Researcher: A tryptophan sits on a strand at this site, beside a glycine-rich loop. The target is an L,D-TPase catalytic domain-containing protein, and the binder is a nanobody, numbered sequentially.

Target: MPQRRIVIHPSRRLLELYEGNQRIRHYPIAVGKSLTPTPPGSYSIATKTMYPGGVFGSRWMGLSIPHYGIHGTNNPSSIGQAVSKGCIRMHNHHVEELFLLVEIGISVTIL

Starting nanobody: EVQLVESGGGVVQPGGSLRLSCVASRILSSGYIMAWYRQTPGNQRDWLATIMAGDATDYADSVKGRFTVSRDNAKNTVYLQMNSLRPEDTALYYCRDIQGGYWGQGTLVTVSS

Backbone model:
């Protein structure tokens, strides 16, 4: 099985998807504000939920740290900004693609 | 696994109020993300309201100002207070654990004179 992993660069507002050593996707993201940063660390995808609605947009992927996730948005103008309370926001069509490409248990590194 | 049971539905006149409850089978932490939805026959479930960590809330425009989501973690319960009810609020109402993806069974609200 190809080994996939997510690397998140909050300062660059960038999420990367790797398969082995190859970056196979990259996406712009919104991240946490300076007072409520997205916590750096090594995590995994713990849960996957379709169509959560509201501020979470079309997909929710929960991290192994409670209360944090990678999700869509109902405010696409926020993508590229440090505006959340710590979650990673993506354009809905980007998170829908990522949702199909990753499984529960894959590595998520937040730098 | 979390099992969710909605209650408090019923028949009410236009302009009336109802309070729905959603009781979880396991202790809900203050960080659980819980949401309410409703469904009319032949339609998809519509998102209404979410309660998040720190009791932050988010509402659909159609219910903002009329519905209030809250919770009591000591009782493992999430509430939906529905005021100024209209006939178009008639639907089956569901709660959902967003993080786990679990749904309740639904409680019926009918708004009619």
């Amino acid at each position: 099985m190809p080994q996939r992993r997510i690397v998140i660069h909050p300062s660059r507002r960038l999420l990367e998807l790797y398969e082995g050593n190859q970056r196979i996707r990259h996406y712009p993201i919104a991240v946490g504000k300076s007072l409520t940063p997205t916590p750096p660390g090594s995590y995994s995808i713990a849960t996957k939920t379709m169509y959560p609605g509201g501020v979470f947009g079309s997909r929710w992927m929960g991290l192994s740290i409670p209360h944090y996730g990678i999700h869509g948005t109902n405010n696409p103008s926020s993508i590229g900004q440090a505006v959340s309370k710590g979650c990673i926001r993506m354009h809905n069509h980007h998170v829908e693609e990522l949702f199909l490409l990753v499984e529960i248990g894959i590595s998520v590194t937040i730098l | 696994e979390v099992q969710l049971v909605e209650s408090g539905g019923g028949v009410v006149q236009p302009g009336g109020s109802l309070r729905l409850s959603c009781v979880a089978s396991r202790i809900l932490s203050s960080g659980y993300i819980m949401a309410w939805y409703r469904q009319t026959p032949g339609n998809q479930r519509d998102w209404l309201a979410t309660i998040m960590a720190g009791d932050a809330t988010d509402y659909a425009d159609s219910v903002k100002g009329r519905f209030t989501v809250s919770r009591d973690n000591a009782k493992n319960t999430v509430y939906l207070q529905m005021n100024s009810l209209r006939p178009e609020d008639t639907a089956l109402y569901y709660c959902r654990d967003i993080q786990g993806g679990y749904w309740g069974q639904g409680t019926l609200v009918t708004v009619s004179s």

Modeller: That is the target's Trp60, and the loop runs from Tyr51 to Phe56. Every structure and binding effect here is computed, so however reasonable it looks, none is a measurement. Each trial mutates the parent, the best design so far.

Researcher: What about Q99F in CDR3? The binder's Gln99 rests on target Trp60, and its backbone hydrogen-bonds to target Thr47.

Modeller: It is predicted to be severely damaging, so the parent stays. No reliable binding arrangement emerges. Perhaps the bulky ring does not fit here.

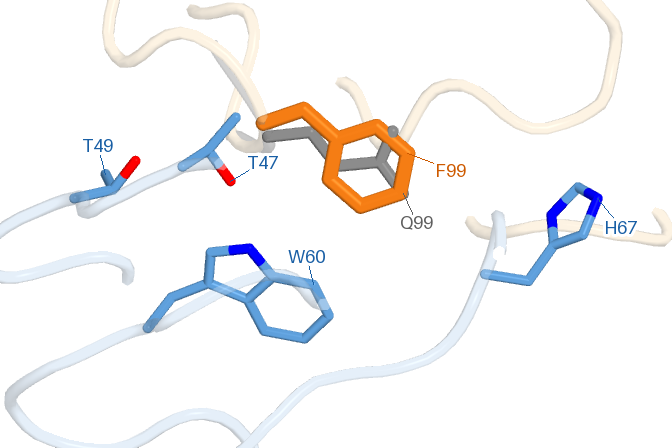
Q99F near Thr47, Thr49 and Trp60, with the old side chain gray, the new one orange and target residues blue. Each close-up shows one of several predicted models, with close polar atoms joined by dashes; the text goes by what most predictions agree on, which may be fewer bonds.

Researcher: In CDR2, Asp58 hydrogen-bonds to the backbone of target Val55. What does D58Y do?

Modeller: It underperforms in silico and is dropped. Tyrosine lies against Val55 without the hydrogen bond. Binder Ile98 gains target Phe56, while binder Trp47 loses target Gly53. Nonpolar contact seems a poor substitute for that polar link.

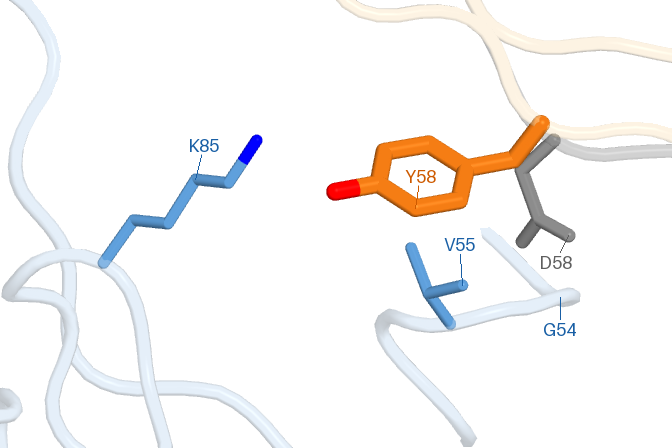
D58Y with target Gly54, Val55 and Lys85.

Researcher: And S29I in CDR1, where serine only grazes target His67?

Modeller: The mutant is predicted to bind worse, so serine stays. Isoleucine makes no lasting contact with the target and may simply leave a greasy group exposed.

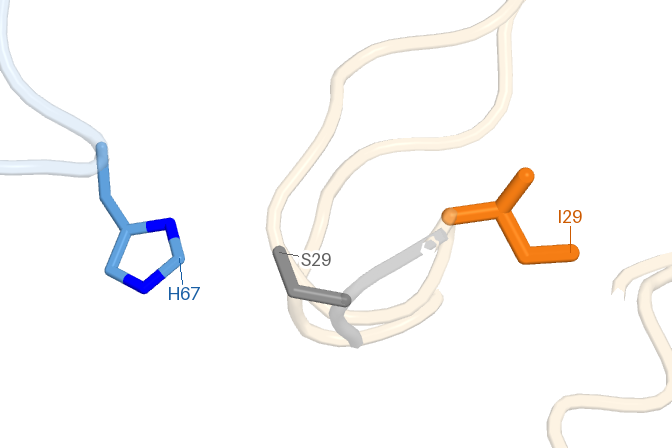
S29I with target His67.

Researcher: Also in CDR1, Ile33 sits against target Phe56 and Trp60. How does I33L fare?

Modeller: It outperforms in silico and becomes the parent. Leucine meets the same rings, so the contacts alone don't explain the gain. Branching farther from the backbone may let it fit them more comfortably.

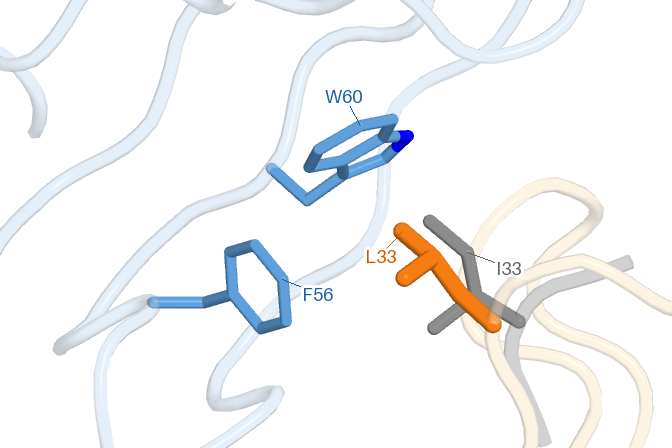
I33L with target Phe56 and Trp60.

Researcher: Gly101 in CDR3 hardly reaches target Thr49. What happens with G101D?

Modeller: That is predicted to be advantageous and is carried forward. Aspartate settles against Thr49, probably supplying a short, polar contact surface that glycine lacks.

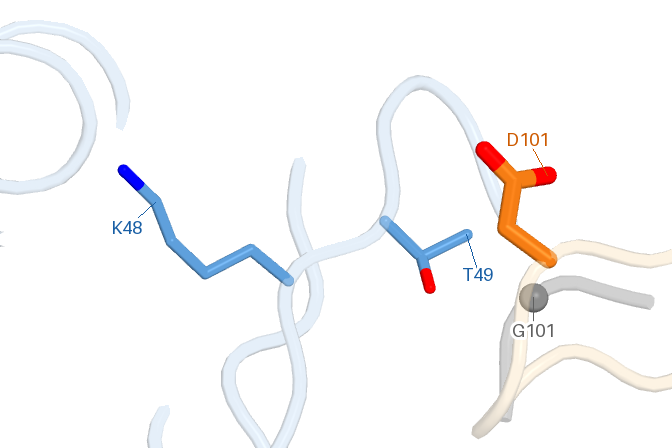
G101D with target Lys48 and Thr49.

Researcher: With Asp101 now against Thr49, what about D101E?

Modeller: This version is predicted to bind worse, and aspartate remains. Glutamate only brushes Thr49. The charge is unchanged, which suggests that side-chain length matters.

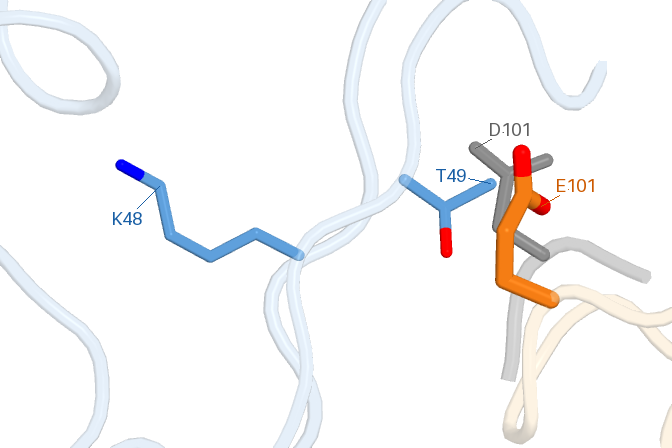
D101E with target Lys48 and Thr49.

Researcher: Ala53 in CDR2 has only slight contact with target His67 in this parent. What does A53L change?

Modeller: It is predicted to be tolerated, with about the same result, and is not adopted. Leucine does lean on His67, but that added contact apparently contributes little.

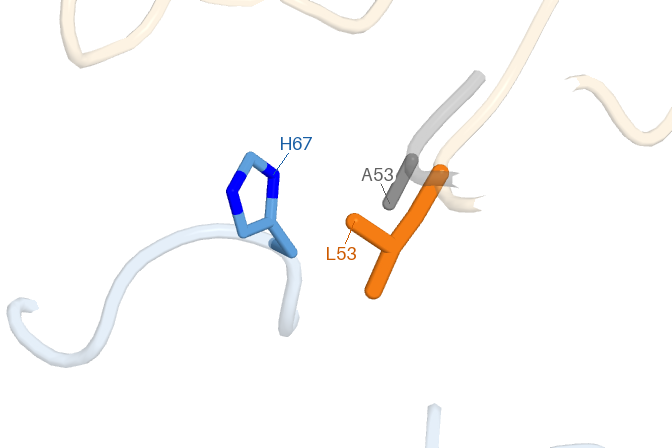
A53L with target His67.

Researcher: Back to Asp58 and its hydrogen bond to the target's Val55 backbone. What about D58G?

Modeller: It underperforms heavily in silico and is discarded. Glycine has no stable target contact. Like tyrosine, it gives up the hydrogen bond, which points to the carboxylate as the useful feature.

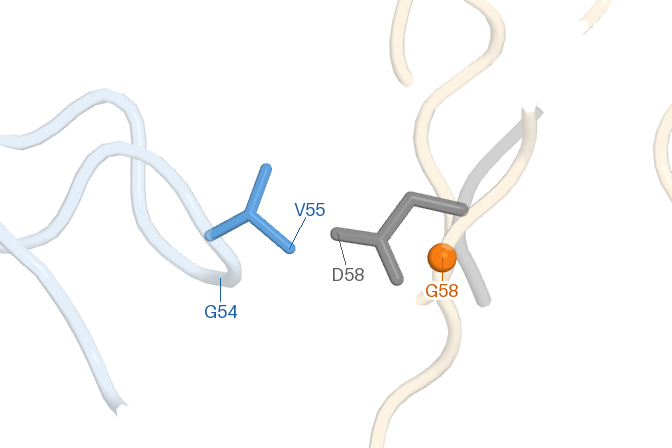
D58G with target Gly54 and Val55.

Researcher: The binder's Thr50, in CDR2, just skims target Phe56. How does T50I do?

Modeller: It is predicted to bind much worse, so threonine stays. Isoleucine does press against Phe56, and the contacts leave the loss unexplained. Crowding or the missing hydroxyl could be responsible.

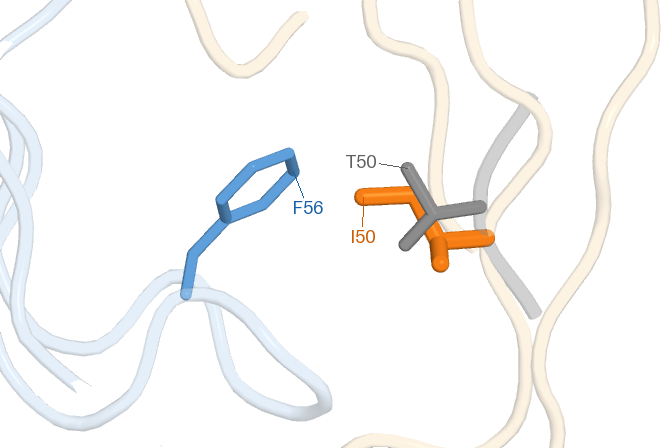
T50I with target Phe56.

Researcher: What if Asp101, resting on target Thr49, undergoes D101P?

Modeller: The mutation is predicted to be highly damaging and is left out. Proline has no consistent target contact. Binder Ile98 picks up Phe56, but binder Arg96 loses its hydrogen bond to the target's Tyr51 backbone. Proline's constrained backbone may reshape CDR3.

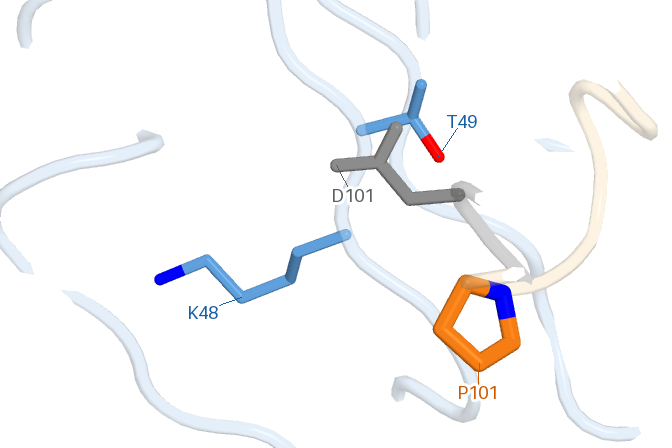
D101P with target Lys48 and Thr49.

Researcher: Gln99 still has its backbone bond to target Thr47 and its contact with Trp60. What about Q99P?

Modeller: This one outperforms in silico and is the new parent. Proline loses the hydrogen bond and only lightly touches Thr47, Thr49 and Trp60, so contacts don't account for the result. A compact ring might hold CDR3 in a useful shape where phenylalanine is too large.

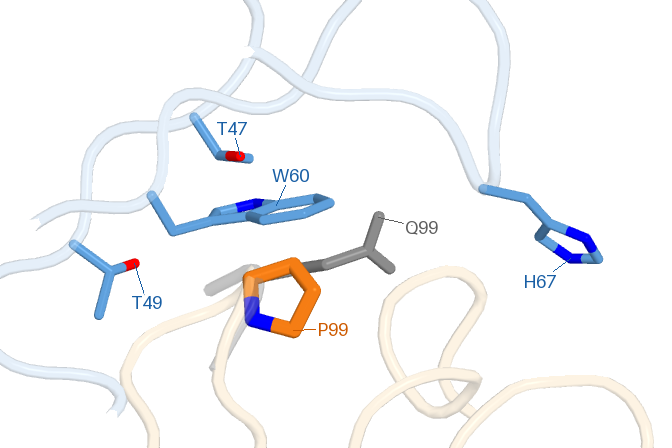
Q99P with target Thr47, Thr49 and Trp60.

Researcher: Arg96 in CDR3 hydrogen-bonds to the backbone of target Met50 and Tyr51. What comes of R96T?

Modeller: It is predicted to bind far worse, and arginine is retained. The complex has no trustworthy modelled arrangement. Arginine's long side chain can donate hydrogen bonds to backbone carbonyls that threonine probably cannot reach.

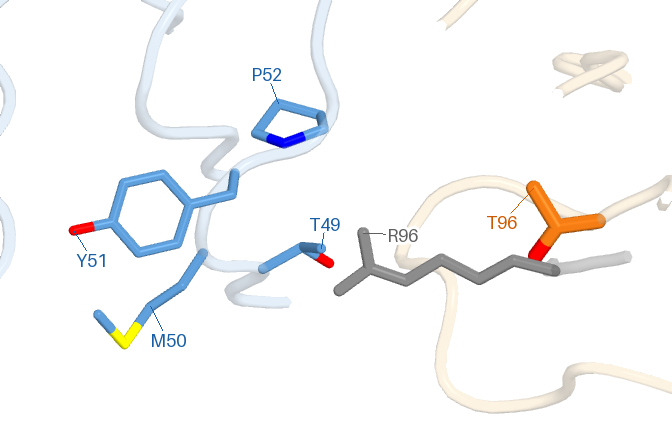
R96T with target Thr49, Met50, Tyr51 and Pro52.

Researcher: In the parent carrying Pro99, Asp58 still bonds to target Val55. How does D58G fare here?

Modeller: It again underperforms in silico, though less severely, and aspartate stays. Glycine still has no lasting hold on the target, so the hydrogen bond appears useful in both parents.

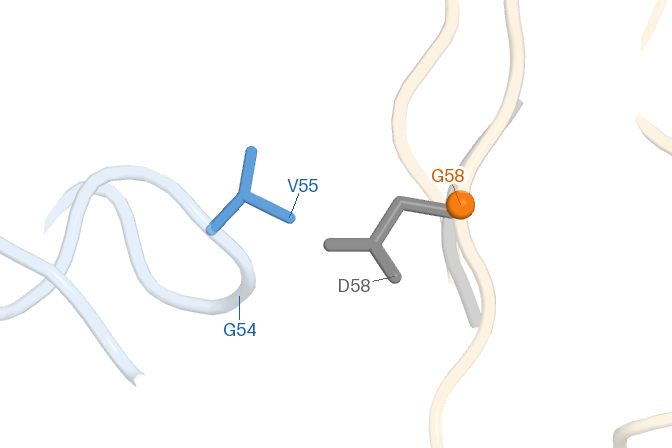
D58G in the Pro99 parent, with target Gly54 and Val55.

Researcher: Ile98 in CDR3 nestles against target Thr49, Pro52 and Trp60, with a backbone hydrogen bond to Thr49. What about I98F?

Modeller: It is predicted to be damaging and is not kept. Phenylalanine preserves the hydrogen bond and the contacts with Pro52 and Trp60, but trades packing on Thr49 for Phe56. Binder Tyr32 also loses Trp60, suggesting that the larger ring disturbs its neighbours.

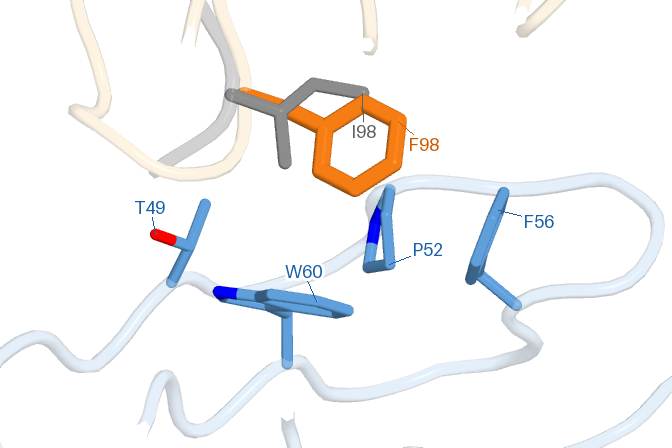
I98F with target Thr49, Pro52, Phe56 and Trp60.

Researcher: Met52 in CDR2 lies against target Phe56. What does M52Y do?

Modeller: The tyrosine variant is predicted to bind worse, leaving methionine in place. It makes no sustained target contact. Flexible methionine can presumably mould itself to Phe56 in a way that a rigid ring cannot.

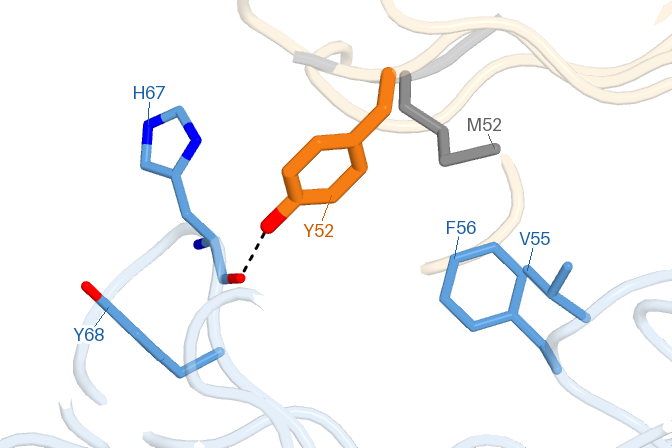
M52Y with target Val55, Phe56, His67 and Tyr68.

Researcher: Tyr32 in CDR1 touches target Trp60, Pro66 and His67. And Y32L?

Modeller: It underperforms in silico, so the parent is unchanged. Leucine keeps none of those contacts reliably. Tyrosine's broad, flat face likely spans the target's rings better.

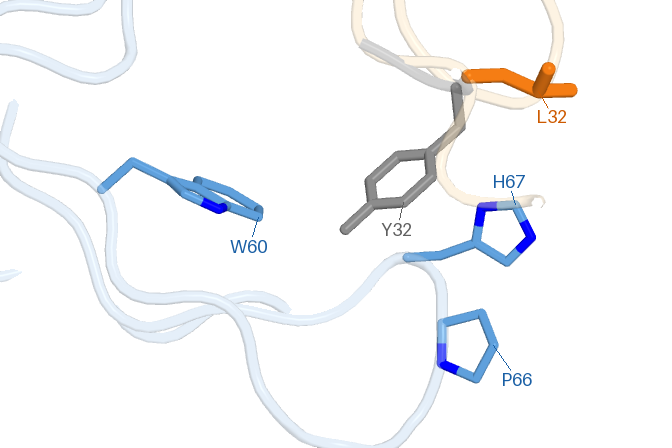
Y32L with target Trp60, Pro66 and His67.

Researcher: Which design is best overall?

Modeller: The one carrying I33L, G101D and Q99P. It is predicted to bind far better than the starting nanobody, and its interface is modelled with confidence.

Final nanobody: EVQLVESGGGVVQPGGSLRLSCVASRILSSGYLMAWYRQTPGNQRDWLATIMAGDATDYADSVKGRFTVSRDNAKNTVYLQMNSLRPEDTALYYCRDIPGDYWGQGTLVTVSS

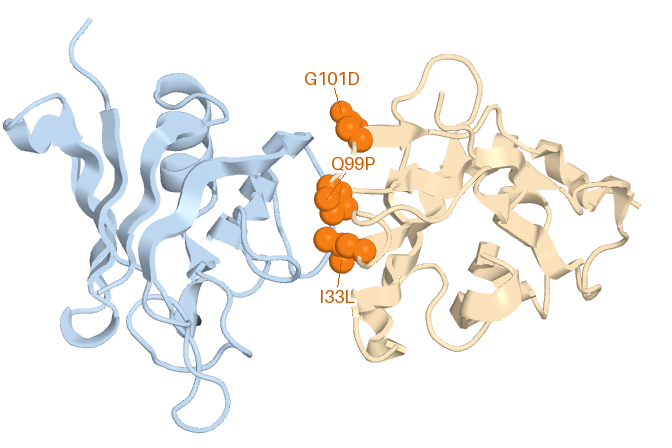
The final complex, with the target pale blue, the binder pale orange and the side chains that differ from the start as orange spheres.

Researcher: What does this target want from a binder?

Modeller: The predictions favor well-fitted hydrophobic side chains around the target's Phe56 and Trp60: Leu33 against both, flexible Met52 on Phe56, branched Ile98 on Trp60 and Pro52, and aromatic Tyr32 across Trp60, Pro66 and His67.

They also favor polar partners for the target's exposed backbone, with binder Arg96 reaching Met50 and Tyr51, and binder Asp58 reaching Val55. In the framework, Tyr37 hydrogen-bonds to the target's Pro52 backbone and Trp47 covers Gly53 and Gly54, though neither is varied. CDR3 does best with proline at 99 and a short aspartate at 101, against target Thr49.

The changes to avoid are aromatic rings at binder positions 52, 58, 98 and 99, isoleucine at 29 or 50, glutamate or proline at 101, and loss of Tyr32, Asp58 or Arg96. Extra contact alone, as at positions 50 and 53, does not improve predicted binding.